Designing a nanobody against a diatom thiaminase-2/PQQC domain protein

The target is a thiaminase-2/PQQC domain-containing protein from Bacillariophyta, the diatoms. The site is a mostly helical surface, where aromatic and aliphatic side chains lie alongside polar and charged ones.

The target sequence, which may be one domain of the protein, is: MHTGFFREWGIDAAGVQQMPDTLLYTSYLKRVVATRPHAEGLVALLPCYWVYFHVGKCMLRLREELGNSVKRMPAFDAWIDMYAGEVFEQRVNEYIQLVDAACSTASSDTFNEMSNHFITACKLEYMFWDQALALKTWPHFDVI

The starting nanobody, numbered sequentially rather than by an antibody scheme, is: EVQLVESGGGLVQAGGSLRLSCVASGITFPPPYMAWYRQPPGNERDWVATIFLSTTRYADSVKGRFTVSRDNAKNTLYLQMNSLEPEDTATYYCWDYLNDIWGQGTLVTVSS

The predicted pose of the binder on its target:
């Protein structure tokens, strides 16, 4: 599921007007960071780091397989170099260590909340990518 | 291609020990959220253990007897099973949440 999701989305992502799932995802993250204990905010942001790193590595592998057979805009190559690069990898590893330290000292209840935030953030990340791929817009309300 | 391959199952007498391996390929290892599940004969899959980053959690039925570990250099997740009981007889699966991929499973049979 997630591997297929990354392949479908990593090539076709394009800038569009703010869409419902983008607003939902950013609003969720802002709320957790602003209103929940620090550890929950740390873990809610983890998918932003790990998923982009993973997608970057996947796209790097695809680029190497395709070589010069596919012409790409320079922005796509820059994106791949950024998220598959060693500097970003180091940032991701440092962030993982920070989240891991918070998990290791968490009570069972706090750990359960952290795990729920990770799962929720992953789902919202999936919806964000799915929205971009499908070019989803706001629901239509004729009655109002 | 993303794959998880379990191994290390087999026949063991009650009270014995066994270590299962789950070798990952085609993924960024370690994934943040992996788990072990088991499916007893004729039953549904039951959660056994989770590893989230470096933190592990266990089902009550295996707590104190089973230990999850991993070797990042080998892209391998382990399940060390001690003090095995006949009720532990099942096919054991590893799972990567983010890629939603399961291994093929490895059969553990605990005889009395």

All structures and changes in binding described here come from computation, not experiment.

All three binding loops meet the target at the start. In CDR1, binder Thr28, Pro32 and Tyr33 cover target Trp50, His54, Phe118 and Ile119. In CDR2, binder residues 52 to 55 and Arg57 cover a hydrophobic patch around target Leu46, Cys103 and Phe111, along with the acidic Asp100. In CDR3, binder Tyr97 and Leu98 sit around target Cys122. Each candidate is made from the best design so far, called the reference, and is compared with it.

The first candidate changes CDR2 Thr55, which rests on target Cys103 and Phe111, to Leu. The mutation is predicted to be neutral. Leucine keeps both contacts and reaches target Met114, but the pose shifts: binder Thr28 and Pro32 leave target Trp50, and binder Phe29 moves onto it. Gains and losses may cancel, and the starting design remains the reference.

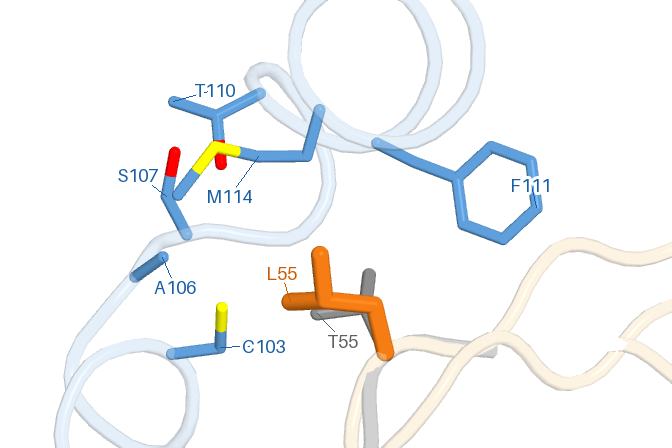
Thr55 to Leu is shown near target Cys103, Phe111 and Met114, with the old binder laid onto the new pose, the old side chain gray, the new one orange and target residues blue. Dashes in these pictures mark polar contacts in a single prediction; the text counts only contacts that most of the models share.

The next candidate combines Phe52 to Trp with Thr55 to Phe, both in CDR2. Phe52 nestles among target Val43, Leu46, Cys103, Phe111 and Phe118, sharing Cys103 and Phe111 with Thr55. The pair is predicted to be strongly deleterious and is discarded. No reliable pose emerges, so there are no new contacts to read. Two enlarged side chains may overcrowd the same patch.

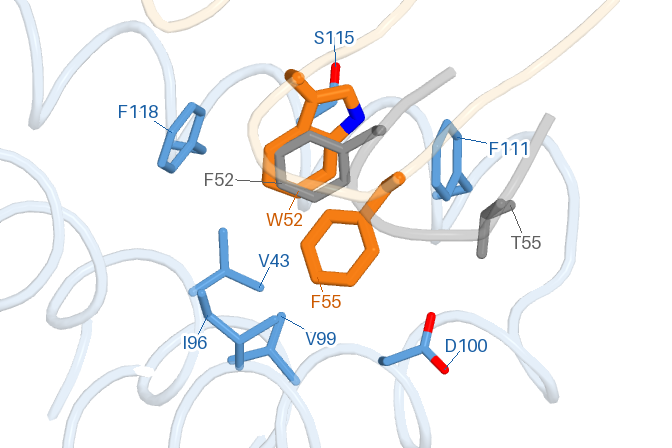
Phe52 to Trp and Thr55 to Phe are shown with target Val43, Phe111 and Phe118.

Three CDR2 neighbors now change together: Phe52 to Tyr, Leu53 to Val and Ser54 to Asn. Phe52 occupies the hydrophobic patch, Leu53 touches target Leu46, Ile96, Val99 and Asp100, and Ser54 hydrogen bonds to that aspartate through both backbone and side chain. This set is predicted to be severely damaging, and the reference stands. The nanobody cannot be placed with confidence. Burying a tyrosine hydroxyl and shortening the leucine could both be costly, but their effects cannot be separated.

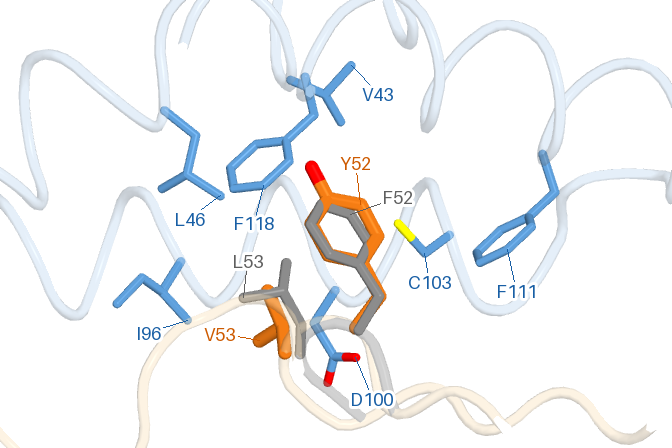
Phe52 to Tyr and Leu53 to Val are shown among target Val43, Leu46, Ile96 and Phe118.

In CDR3, Asn99 to Tyr alters a residue with no lasting target contact. It is predicted to be tolerated, without gain, and is not kept. The tyrosine forms a hydrogen bond to target His54. Such a bond at the rim of an interface may do little more than replace one to water.

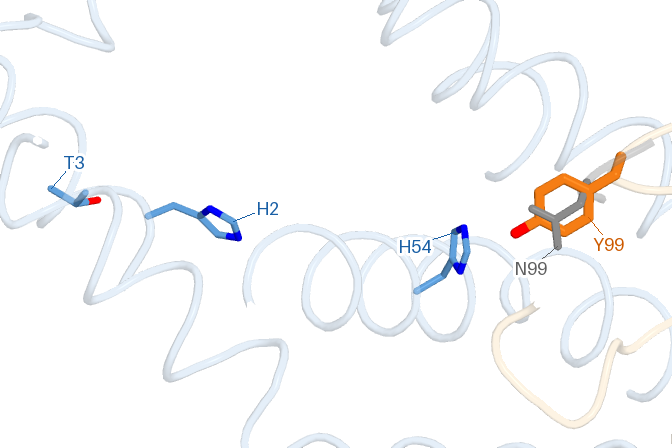
Asn99 to Tyr is shown beside target His2, Thr3 and His54.

Another candidate joins Thr28 to Pro and Pro32 to His in CDR1 with Ser54 to Phe in CDR2. Thr28 touches target Trp50 and hydrogen bonds to His54, Pro32 lies against target Trp50 and Phe118, and Ser54 bonds to target Asp100. The net effect is predicted to be neutral, so none is carried forward. In a shifted pose, Pro28 only grazes target His54, His32 stays on target Trp50, and CDR3 loses some packing while the other loops find new contacts. Phe54 retains the backbone bond to target Asp100, which suggests that this bond does not require serine.

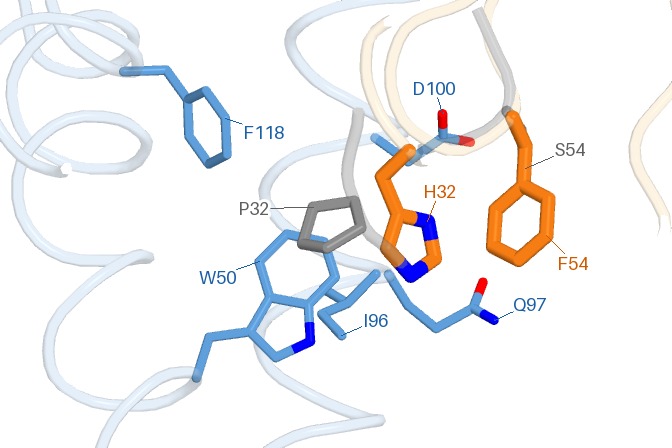
Ser54 to Phe and Pro32 to His are shown with target Trp50, Asp100 and Phe118.

Asn99, still without a steady partner on the target, is next changed to Gln. The prediction is again neutral, and asparagine stays. The longer amide hydrogen bonds to target His54, as tyrosine does. Two quite different side chains thus add a bond to the same residue with no evident benefit.

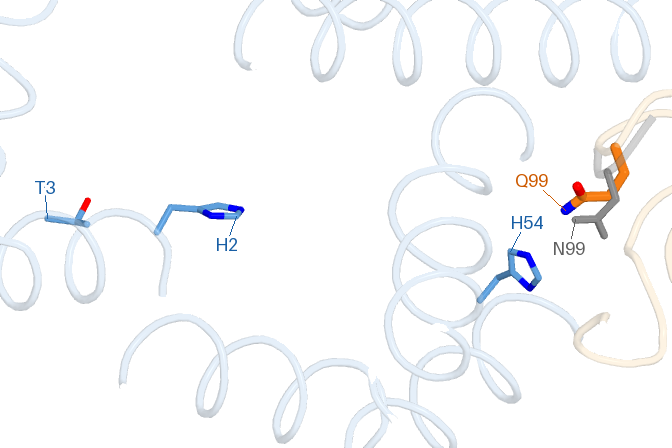
Asn99 to Gln is shown near target His2, Thr3 and His54.

The following candidate carries Pro32 to Arg, Phe52 to Tyr and Arg57 to Trp. In the reference, Pro32 meets target Trp50 and Phe118, Phe52 fills the hydrophobic patch, and Arg57 leans on target Phe111. Together the mutations are predicted to be highly deleterious, and they are dropped. There is no dependable pose to inspect. Bringing a charge and a hydroxyl to nonpolar surfaces is one plausible cause, and losing the arginine is another.

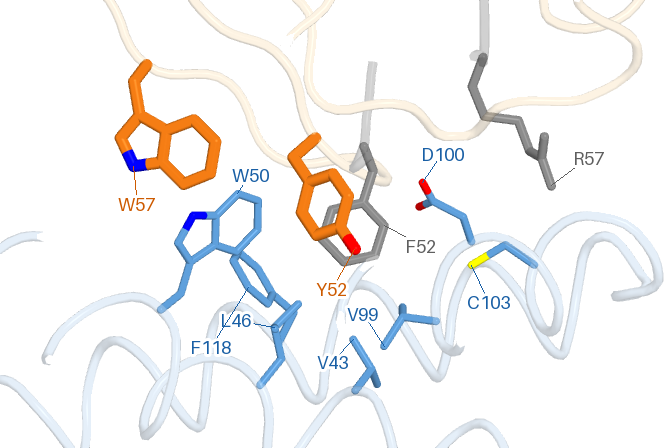
Phe52 to Tyr and Arg57 to Trp are shown with target Val43, Leu46, Cys103 and Phe118.

Phe52 to Tyr is then combined with Ser54 to Lys and Leu98 to Ser. Besides the contacts of Phe52 and the bonds from Ser54 to target Asp100, this involves the CDR3 leucine that touches target Trp50, Phe118 and Cys122. The combination is predicted to be very damaging, leaving the reference unchanged. Again no pose is trustworthy. Every large loss so far includes a replacement of Phe52, which points to that position, although it has not been changed alone.

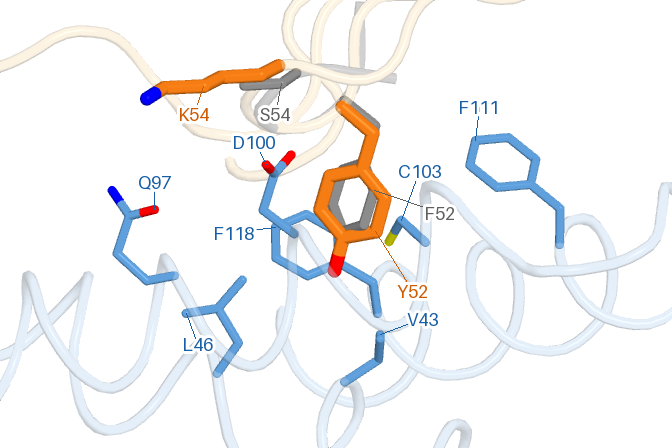
Phe52 to Tyr and Ser54 to Lys are shown with target Val43, Asp100, Phe111 and Phe118.

Tyr33 to Phe removes the hydroxyl from a CDR1 ring that lies on target Phe118 and Ile119. This mutation is predicted to be beneficial, and the candidate becomes the reference. Phe33 keeps both contacts and adds target Ser115. Elsewhere, binder Phe29 takes over from Thr28 on target Trp50 and His54, binder Leu98 leaves that tryptophan, and binder Arg57 gains a hydrogen bond to the backbone of target Cys103. The benefit may come from this wider resettling as much as from the ring itself.

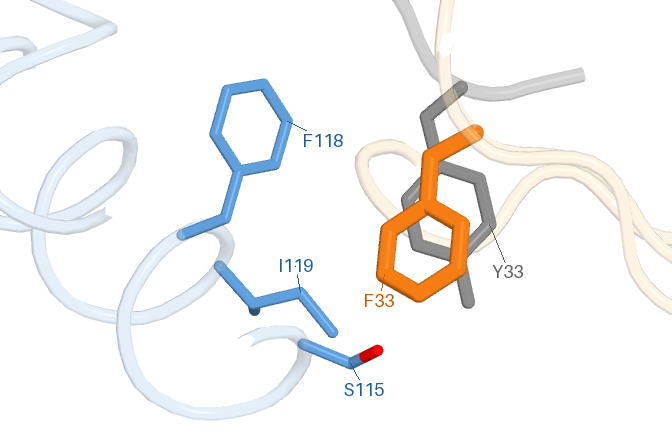
Tyr33 to Phe is shown against target Ser115, Phe118 and Ile119.

On this background, CDR2 receives Thr50 to Ser and Leu53 to Tyr. Thr50 touches target Phe111, while Leu53 now meets target Val99 and Asp100. The pair is predicted to be deleterious and is not retained. Ser50 keeps its contact, and Tyr53 touches target Ile96 and hydrogen bonds to target Trp50. However, binder Phe52 trades target Val43 and Phe111 for Leu46 and Val99. Accommodating the hydroxyl may pull Phe52 from a better seat, though the serine could also contribute.

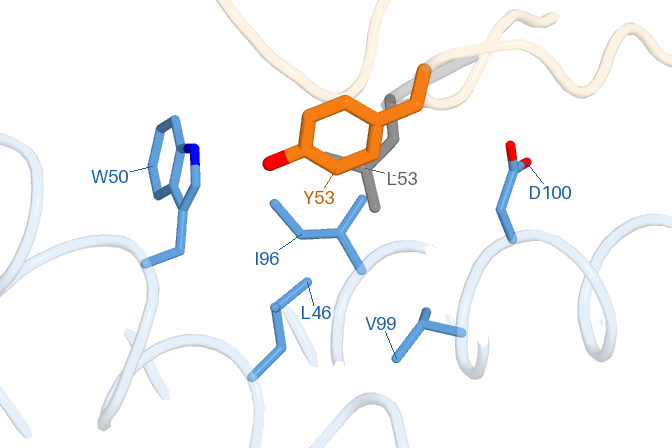
Leu53 to Tyr is shown among target Leu46, Trp50, Ile96, Val99 and Asp100.

Next, Leu53 to Phe is paired with Tyr97 to Arg in CDR3. The leucine sits on target Val99 and Asp100, and the tyrosine on target Ile119. This candidate is predicted to be advantageous, and both mutations enter the reference. Binder Phe53 reaches target Leu46, Trp50, Ile96 and Phe118, a cluster that should suit a nonpolar ring. Arg97 stays against target Ile119 and adds a hydrogen bond to target Asn116. Either mutation, or both, could supply the gain.

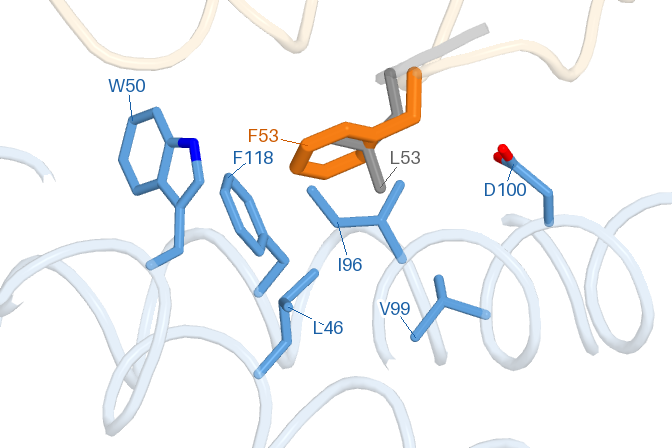
Leu53 to Phe is shown with target Leu46, Trp50, Ile96 and Phe118.

Arg97 to His then replaces the side chain that bonds to target Asn116 and touches Ile119. The exchange is predicted to be tolerated, with no real change, and the reference keeps arginine. Histidine holds the Ile119 contact but loses the hydrogen bond. That bond therefore seems dispensable, which hints, without proving it, that binder Phe53 matters more in the preceding pair.

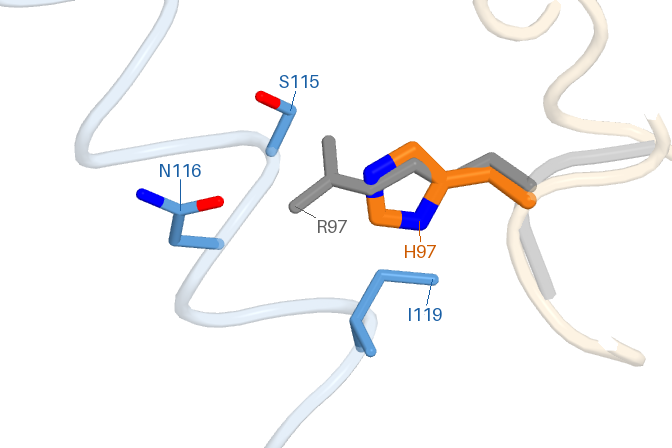
Arg97 to His is shown beside target Ser115, Asn116 and Ile119.

Back in CDR1, Thr28 to Pro accompanies the reversion of Phe33 to Tyr. At this stage Thr28 touches target Cys58, and Phe33 touches target Ser115 and Ile119. The outcome is predicted to be neutral, and the reference is unchanged. Pro28 meets target His54 as well as Cys58, while Tyr33 keeps only Ser115. The mutations may offset each other, or the hydroxyl may matter less on this background.

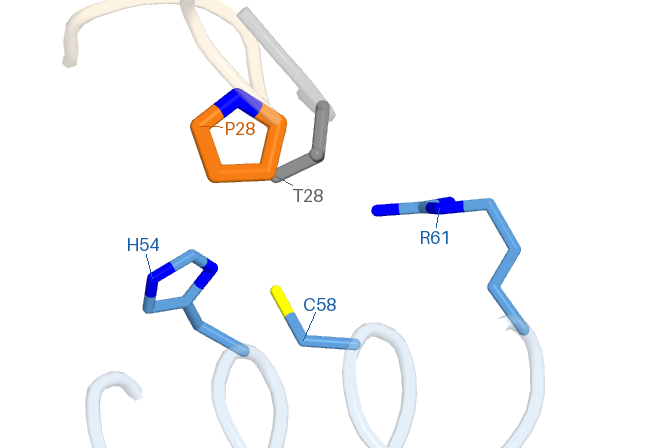
Thr28 to Pro is shown near target His54, Cys58 and Arg61.

Arg57 to Asn alters a CDR2 residue that now lies along target Phe111 and hydrogen bonds to the backbone of target Cys103 and Ala106. This single mutation is predicted to be damaging, so arginine stays. Asparagine makes neither bond and scarcely reaches Phe111, and binder Thr50 also loses contact with that ring. The likely reason is reach: arginine can stretch across an aromatic surface and still donate hydrogen bonds to carbonyls beyond it.

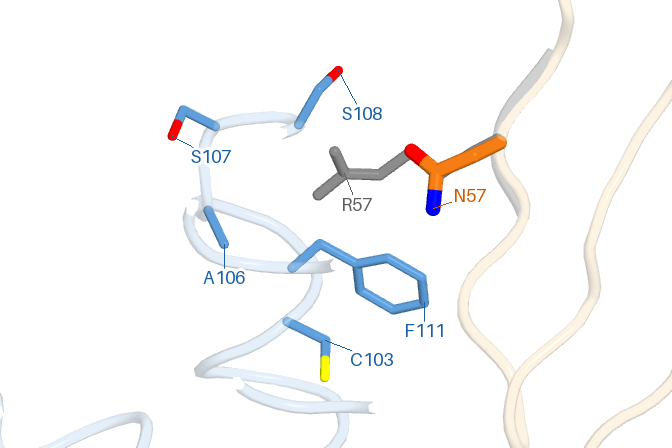
Arg57 to Asn is shown with target Cys103, Ala106 and Phe111.

A further candidate combines Phe29 to Leu and Phe33 to Tyr in CDR1 with Ser54 to Arg in CDR2. Phe29 rests on target Trp50 and His54, Phe33 rests on target Ser115 and Ile119, and Ser54 bonds to target Asp100. The set is predicted to be beneficial, and all three are kept. Leu29 preserves the old contacts and adds the target's own Phe53, while Tyr33 touches only Ser115. Arg54 keeps the backbone bond to Asp100 and lies against it; the opposite charges may help, though no side-chain hydrogen bond is modelled. Binder Thr28 also gains a contact with target Lys57 and a hydrogen bond to target Arg61. A better seated CDR1 is a plausible explanation, but no single mutation can be credited.

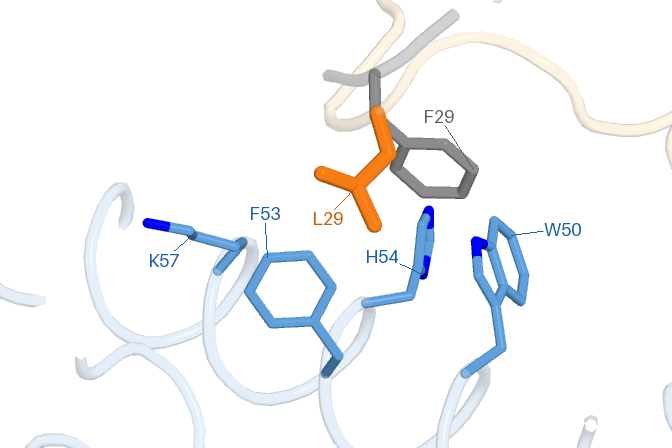
Phe29 to Leu is shown against target Trp50, Phe53, His54 and Lys57.

This candidate is the best overall, with a confidently modelled interface and a large predicted improvement over the start. It carries Phe29 to Leu, Leu53 to Phe, Ser54 to Arg and Tyr97 to Arg, while position 33 has returned to tyrosine.

Its sequence is: EVQLVESGGGLVQAGGSLRLSCVASGITLPPPYMAWYRQPPGNERDWVATIFFRTTRYADSVKGRFTVSRDNAKNTLYLQMNSLEPEDTATYYCWDRLNDIWGQGTLVTVSS

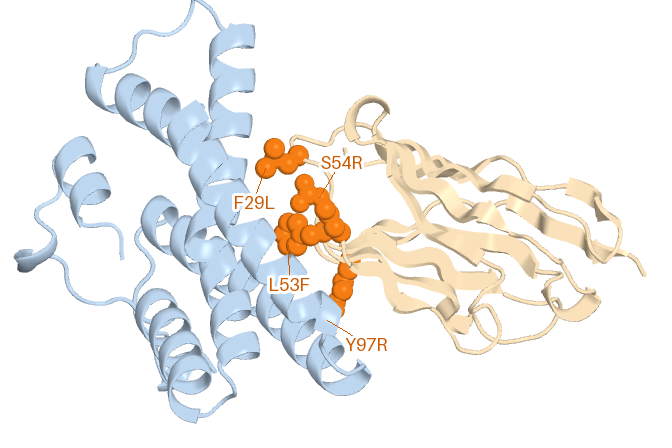
The whole final complex is shown with the target pale blue, the binder pale orange and the side chains that differ from the start as orange spheres.

For this target, the predictions favor a hydrophobic core built on CDR2. Binder Phe52 covers target Val43, Cys103, Phe111 and Phe118, and binder Phe53 covers target Leu46, Trp50 and Ile96. Beside them, the long side chain of binder Arg57 reaches the target backbone. Binder position 54 holds target Asp100 through its own backbone and appears to accept varied side chains. Nonpolar binder residues Leu29, Pro32 and Leu98 gather around target Trp50.

The edges look more permissive. Phe and Tyr at binder position 33 both appear in favored designs, Arg and His serve about equally at 97, and an added hydrogen bond from 99 brings no predicted gain. The predictions argue against shortening Arg57 and, less certainly because those mutations come in combinations, against enlarging Phe52 or placing a hydroxyl-bearing ring at binder position 52 or 53.